# Designing a nanobody against HypA

The target is the bacterial hydrogenase maturation factor HypA: MHELSLAQEIAHLVLNVAAQKGAKSVLRIELEIGELSFLSLEQVKFWLKACLEGTIASKAEVILLTVKPVVRCDSCGYEGDIQVEETEVLHFILPVLLCPGCGSDRVEVVQGRDCILRRIEVEV

The starting nanobody is: QVQLQESGGGLVQAGGSLRLSCAASGTDRRSNVMGWYRQAPGKEREFVATILYGGDTLYADSVKGRFTISRDNAKNTVYLQMNSLKPEDTAVYYCAVIEIPPGPGGGDQEYWGQGTQVTVSS

Modelled complex:
């Protein structure tokens, strides 16, 4: 499961950081979730709670913040927002990233693809 | 070792209801993630619903509002109440337990039942 594997990585990172700080417990975990990651926020939160069960972070408040995509066009130099266009092909939806300035598909994602552990709050 | 025993499958007409049960033994009751998956002929196994020891639930979009997962922690048993069944729900339903090791560096262990057939007729 994609969200479970991610949650395991996040849980590992949270617990390592908390241990380095000498934490007694973890109070809050803040994550940034890029819209182009196509992660289910519900699933990420669910699996993170499952991974943290029985740890010093088991009662932590999990805060998820969405991050909108920002692209840079290699063809015309546009840099800014993009509207994700989903194209139905056969039996599934494929997101297509096109430059709003020139229509090129040669765009680089600058922001909004990743899931990032933003910060944790701990009790020492 | 974890052992899973499923029950409650069968044949039902569209619009009907079934309740699946799965008893798990050989596992720590507090740490278990319990759930249901299904596999129709010629398709990949798909997620249906899961529930944490503390009661948090997760559902596939295709079953939200029609299916309800619950668990009895004292009996280490998970249930799936399936209402408003459709022919598209026809599948072998598998009980699953996922044990996630505490702490860093652990891998998860997945345990599966033998499956119970659910057939929804038109």
């Amino acid at each position: 499961m994609h969200e479970l594997s991610l949650a395991q990585e996040i849980a590992h990172l949270v617990l390592n950081v908390a241990a380095q700080k000498g934490a007694k417990s973890v109070l809050r975990i803040e994550l940034e979730i890029g819209e182009l990651s196509f992660l289910s926020l519900e699933q990420v939160k669910f699996w993170l709670k499952a991974c943290l069960e029985g740890t010093i972070a088991s009662k932590a408040e999990v805060i998820l913040l969405t991050v909108k995509p920002v692209v840079r066009c290699d063809s015309c130099g546009y840099e800014g927002d993009i509207q994700v266009e989903e194209t139905e092909v056969l039996h599934f939806i494929l997101p297509v990233l096109l430059c709003p300035g020139c229509g090129s598909d040669r765009v680089e994602v600058v922001q909004g693809r990743d899931c990032i552990l933003r910060r944790i709050e701990v009790e020492v | 070792q974890v052992q899973l025993q499923e029950s409650g499958g069968g044949l039902v007409q569209a619009g009907g209801s079934l309740r699946l049960s799965c008893a798990a033994s050989g596992t720590d009751r507090r740490s278990n993630v319990m759930g249901w998956y299904r596999q129709a002929p010629g398709k990949e196994r798909e997620f249906v619903a899961t529930i944490l020891y503390g009661g948090d639930t997760l559902y596939a979009d295709s079953v939200k509002g029609r299916f309800t997962i619950s668990r009895d922690n004292a009996k280490n048993t998970v249930y799936l109440q399936m209402n408003s069944l459709k022919p598209e729900d026809t599948a072998v339903y598998y009980c699953a337990v996922i044990e996630i090791p505490p702490g860093p560096g652990g891998g998860d262990q997945e345990y599966w039942g033998q499956g119970t057939q659910v057939t929804v007729s038109s």

Residues are numbered sequentially along each chain, not by an antibody scheme. All structures and binding effects here are computed predictions, and none is a measurement.

The site is mostly helical, with a hydrophobic patch formed by target F46, W47, A50 and C51. In the starting model, binder T50, L52, D56 and L58, all in CDR2, gather around target F46. Binder V33 in CDR1 rests on target W47, while in CDR3, I100 meets target A50 and C51, and P104 meets target H12. Salt bridges join binder D56 to target K49 and framework K64 to target E42.

Each design modifies the incumbent, the best design so far.

## 1. L58→Q + P104→R + G107→H + D108→S

With one change in CDR2 and three in CDR3, the modelled interface deteriorates. Binder L58 originally lies against target E42, Q43 and F46, P104 rests on H12, and D108 grazes Q8. The variant cannot be placed reliably, so its contacts are unknown. A polar glutamine may suit the F46 ring poorly, but any of the changes could be responsible. The starting design remains the incumbent.

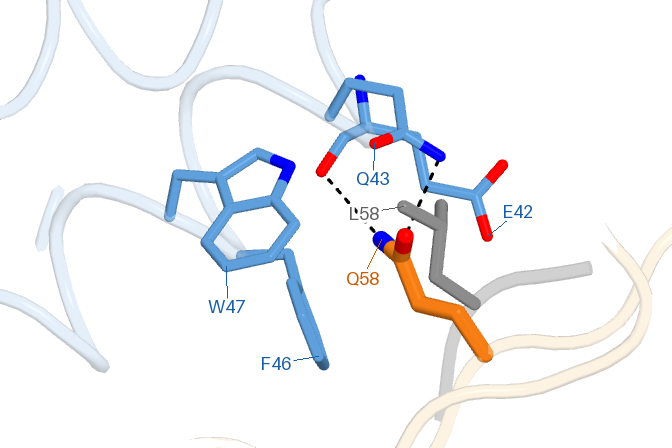
L58→Q beside target E42, Q43, F46 and W47, with the old side chain gray, the new one orange and target residues blue. Each close-up shows one of several predicted models, with close polar atoms joined by dashes; the description keeps to bonds found in a majority of the models.

## 2. Y53→R

This single CDR2 change is expected to help. The binder's tyrosine has no lasting contact, whereas arginine just reaches E53 in a target loop. Attraction between opposite charges is a plausible reason, although no salt bridge appears. R53 is carried forward.

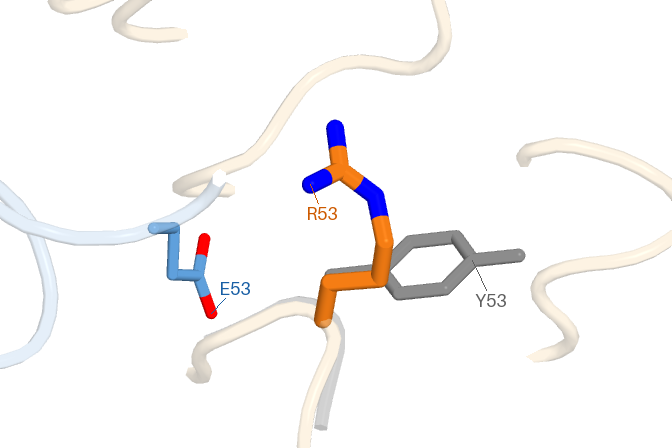
Y53→R beside target E53.

## 3. L52→V + R53→K + G103→D + G105→S

The design is inferior by the score and is set aside. Binder L52 touches target F46, K49, A50 and E53, and the shorter valine loses K49. Lysine brushes target E53 as arginine does, and binder V33 gains target F46. The two CDR3 positions have no regular partner before or after, though replacing glycines could restrict the loop. These small shifts single out no cause.

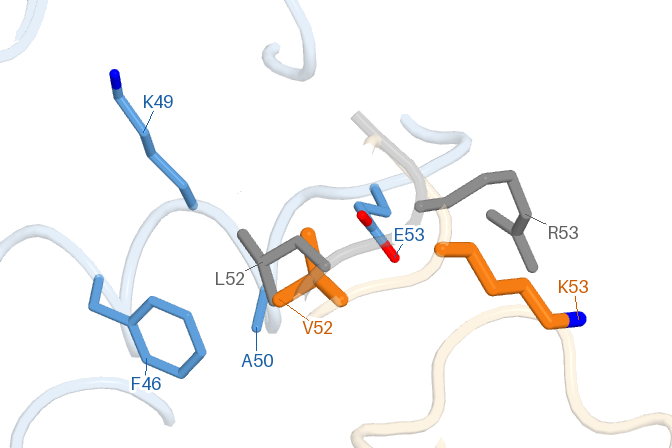
L52→V and R53→K with target F46, K49, A50 and E53.

## 4. R29→A + R30→S + L58→N + G106→V

A much weaker binder is expected, so the incumbent stands. Neither CDR1 arginine holds the target steadily, and G106 in CDR3 only skims target Q8. The substantial contacts belong to binder L58, on target E42, Q43 and F46. As in design 1, a polar amide at 58 coincides with the lack of a trustworthy pose. This suggests a need for hydrophobic surface there, though neither design isolates it.

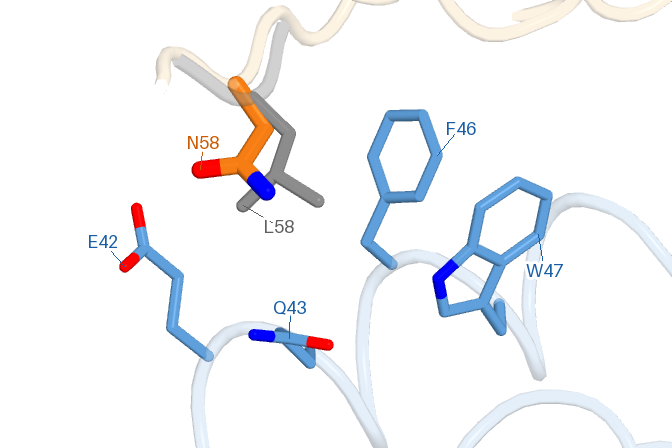
L58→N, with the variant laid onto the earlier design's pose, beside target E42, Q43, F46 and W47.

## 5. S31→R + L52→A

The modelled interface improves, and both changes are kept. In CDR1, serine has no stable partner, but the long arginine lies against target C51 and E53 and hydrogen-bonds to the E53 backbone. In CDR2, alanine gives up target K49, A50 and E53 while retaining F46, which binder V33 now also touches. The smaller residue may let the loops settle differently, but the gain cannot be assigned to either change alone.

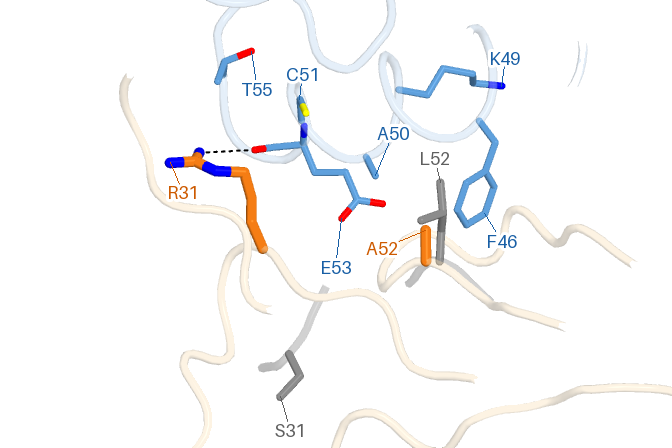
L52→A and S31→R among target F46, K49, A50, C51, E53 and T55.

## 6. G103→D

The predicted effect of this CDR3 change is neutral. Glycine makes no persistent contact, and aspartate only grazes target Q8. The position seems peripheral enough to accept a charge without profiting from it. The incumbent keeps G103.

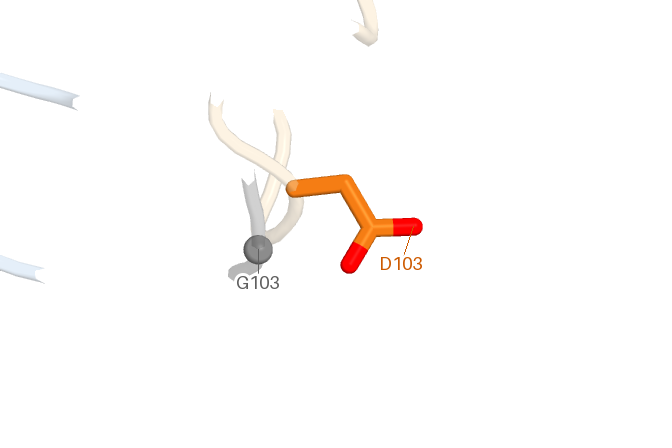
G103→D, with no target residue near enough to draw.

## 7. P104→D

By the score, this design is about level with the incumbent. The CDR3 proline rests on target H12, and aspartate loses that contact without finding another. The contact therefore appears to contribute little: a residue can touch the target and still be replaceable. P104 stays.

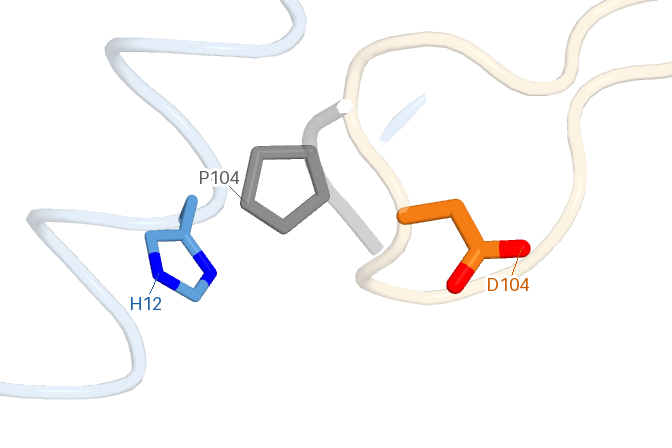
P104→D beside target H12.

## 8. I100→K

Here the predicted effect is strongly negative. From CDR3, I100 spans target L4, Q8, W47, A50 and C51, whereas lysine manages only a light touch on Q8. The losses spread: binder R31 leaves target C51, D108 leaves target L4, and the salt bridge from D56 to target K49 breaks. The likely reason is that a branched hydrocarbon fits this largely nonpolar surface, where a charge is costly to bury. I100 is retained.

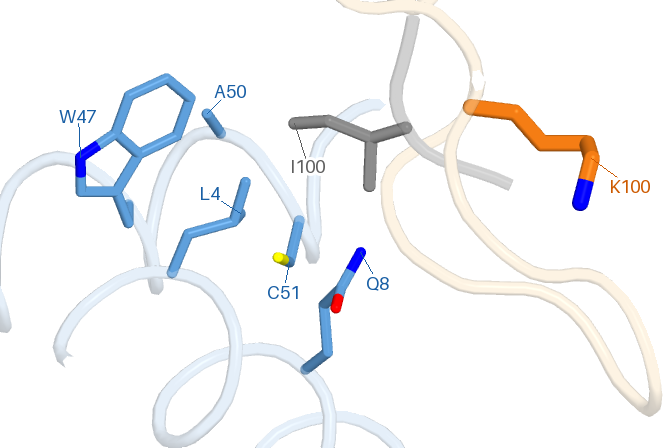
I100→K among target L4, Q8, W47, A50 and C51.

## 9. V33→N + L58→I

The modelled interface deteriorates sharply, and the pair is dropped. Binder V33 touches target F46 and W47, but asparagine keeps only W47. Isoleucine at 58 has the same partners as leucine.

Elsewhere, binder Y37, F47 and T50 gain target M1, Q43 and W47, respectively. Binder R31 loses target C51, D56 loses target F46, and the binder's G54 backbone loses its hydrogen bond to target E53. A polar residue against the aromatic rings is the natural suspect, although isoleucine's different branching may also matter.

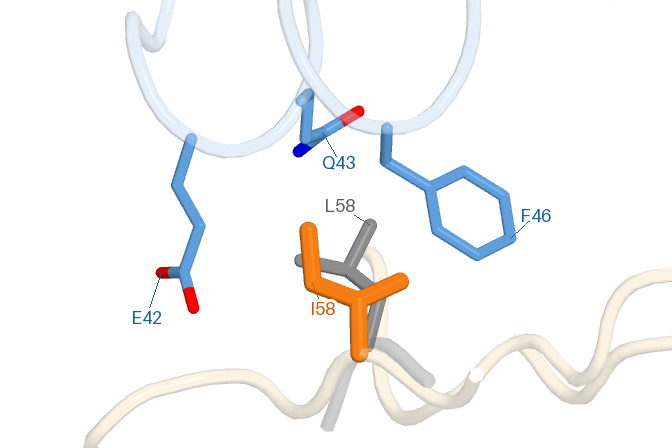
L58→I beside target E42, Q43 and F46.

## 10. G103→D + D108→N

Together these CDR3 changes are expected neither to help nor to hurt. Binder N108 keeps aspartate's contact with target L4 and adds a hydrogen bond to Q8, while D103 has no regular partner. A new hydrogen bond may gain little when it replaces bonds to water. Neither change is adopted here.

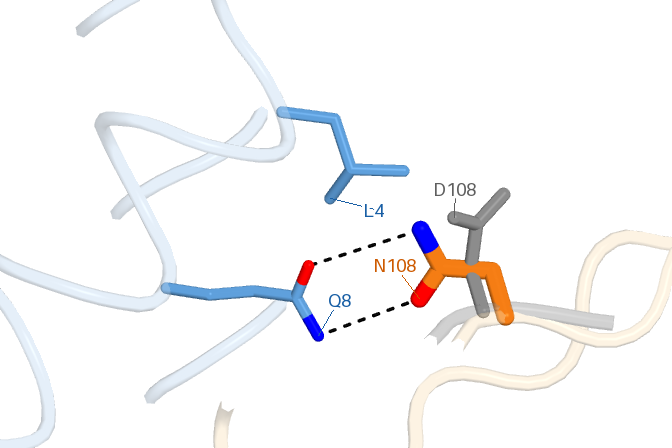
D108→N beside target L4 and Q8.

## 11. R30→Q + R31→Y

Predicted binding is essentially unchanged, and the incumbent holds. In CDR1, R30 brushes target E53, while R31 lies on target C51 and E53 and bonds to the E53 backbone. Neither replacement keeps a steady contact. The contacts do not explain why this costs so little, which cautions against crediting R31 alone for design 5.

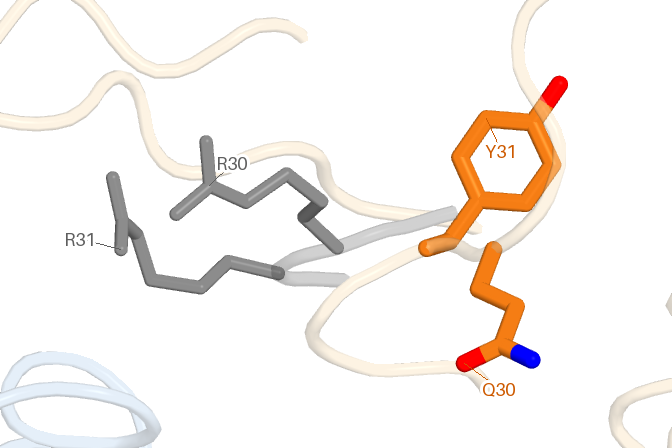
R31→Y and R30→Q, with the old binder laid onto the new pose and no target residue near enough to draw.

## 12. D28→L + P101→A + D108→N + Q109→K

This combination is superior by the score and becomes the incumbent. In CDR3, position 108 exchanges contact with target L4 for a hydrogen bond to Q8, and alanine at 101 skims Q8 just as proline does. Binder positions 28 in CDR1 and 109 in CDR3 have no lasting contact in either form.

The hydrogen bond also appears in design 10 without benefit, so it is an incomplete explanation. Altered loop flexibility or a more positive net charge near the site's glutamates might contribute, but neither is tested separately.

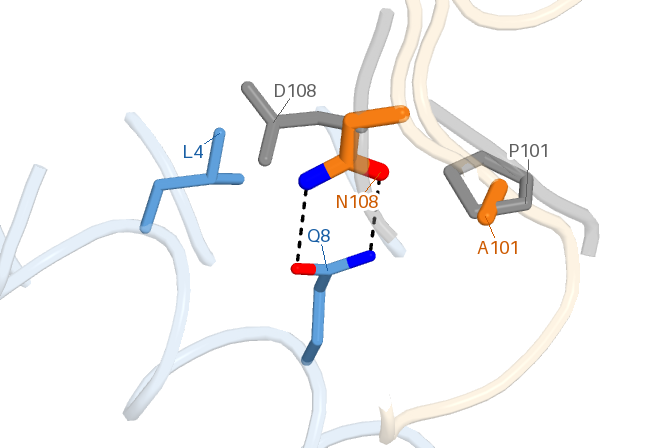
D108→N and P101→A with target L4 and Q8.

## 13. R30→S + G103→D

The modelled interface is about as good as before, and the changes are not kept. Serine loses binder R30's faint contact with target G54. Binder position 103 grazes target Q8 either way, and the backbone of binder A101 gains a hydrogen bond to Q8. These adjustments at the rim seem either unimportant or balanced.

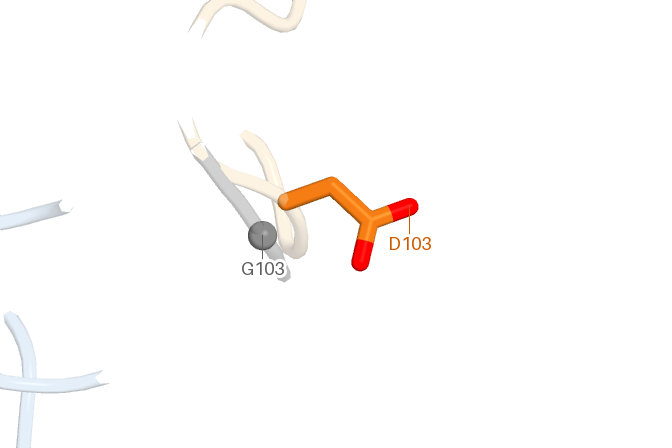
G103→D, with no target residue within drawing range.

## 14. A52→K + T57→E + I98→L + A101→Y

These changes are expected to hurt badly. In the incumbent's CDR2, A52 sits on target F46 and T57 brushes it. In CDR3, I98 lightly touches target M1, L4 and W47, and A101 skims Q8. The variant has no dependable pose from which to read new contacts. Charges beside F46 or extra bulk near Q8 could be at fault. All four changes are discarded.

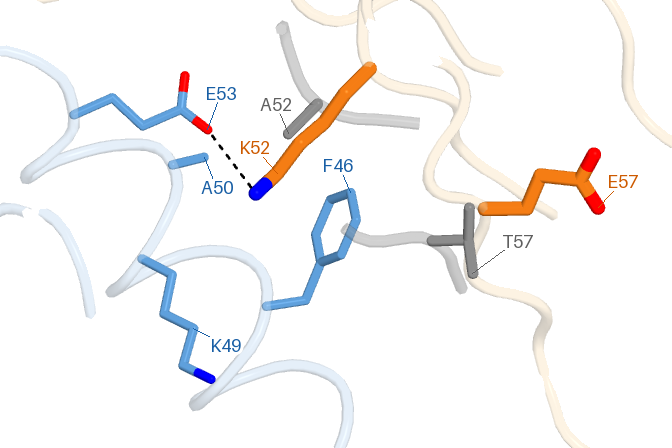
A52→K and T57→E with target F46, K49, A50 and E53.

## 15. R53→Y + D56→P

This CDR2 pair is expected to bind about as well as the incumbent, which stays. Tyrosine lies more fully against target E53 than arginine does, and proline keeps target F46 while adding K49. Binder R30 gains a salt bridge to target E53, A52 reaches target A50, and the A101 backbone bonds to target Q8. The added contacts bring no clear advantage. Since this reverses design 2 without apparent cost, arginine's benefit may depend on its neighbours, or proline may compensate.

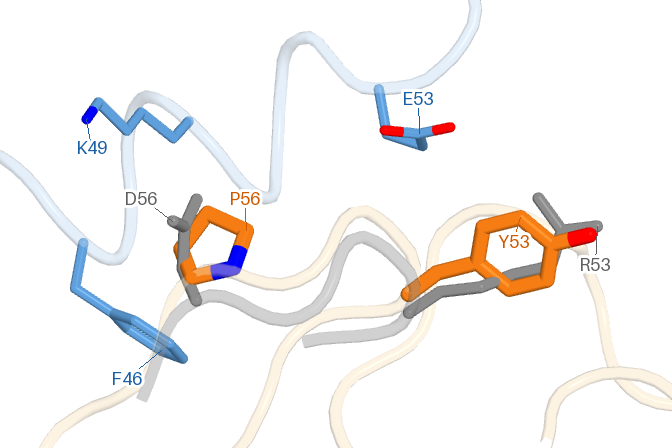
D56→P and R53→Y with target F46, K49 and E53.

## 16. R31→P + A52→L + E99→N + G107→P

The design is far inferior by the score and is rejected. Proline at binder position 31 loses target C51 and E53, including the backbone hydrogen bond. Leucine at 52 keeps target F46 and adds K49 and A50. Binder D56 loses F46, and binder N32 gains a hydrogen bond to target E53. CDR3 positions 99 and 107 have no steady partners before or after. Because design 11 tolerates losing R31's contacts, loop distortion by the prolines or bulk at 52 seems a likelier cause.

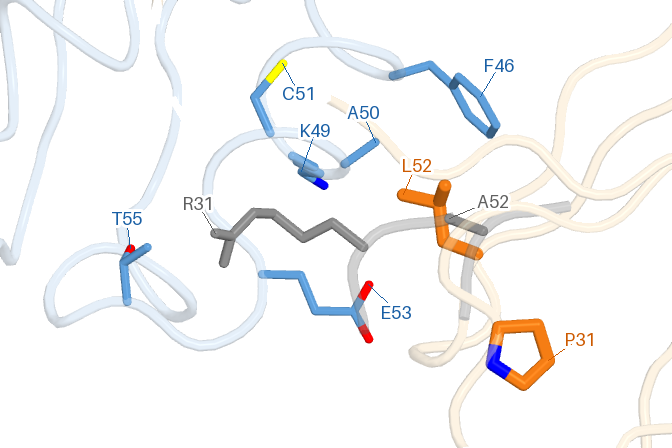
A52→L and R31→P among target F46, K49, A50, C51, E53 and T55.

## The final design and what HypA favors

The best design overall is design 12: QVQLQESGGGLVQAGGSLRLSCAASGTLRRRNVMGWYRQAPGKEREFVATIARGGDTLYADSVKGRFTISRDNAKNTVYLQMNSLKPEDTAVYYCAVIEIAPGPGGGNKEYWGQGTQVTVSS

It carries D28→L + S31→R + L52→A + Y53→R + P101→A + D108→N + Q109→K. It is expected to be a much stronger binder than the start, with moderate confidence in the modelled interface.

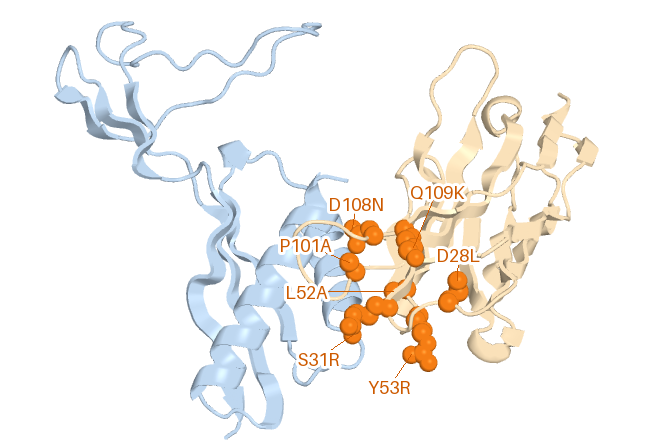
The final complex, with the target pale blue, the binder pale orange and side chains that differ from the start as orange spheres.

The predictions favor a hydrophobic centre on the binder: I100 against target L4, W47, A50 and C51, V33 against F46 and W47, and L58 against F46 and its neighbours. The evidence is clearest for I100, since the others change only in combination. Binder T50 on target F46 and the salt bridge from K64 to target E42 are present at both start and finish, but go untested.

Around this centre, the predictions favor a small alanine at binder position 52 together with arginine at 31, and arginine at 53 near target E53. Asparagine at 108, bonded to target Q8, is favored only as part of a set that makes the binder more positive. Binder positions 30, 103 and 104 appear tolerant.

The main thing to avoid, by these predictions, is lysine at 100. With less certainty, they also disfavor polar amides at 33 or 58, new charges at 52 and 57, and prolines at 31 and 107.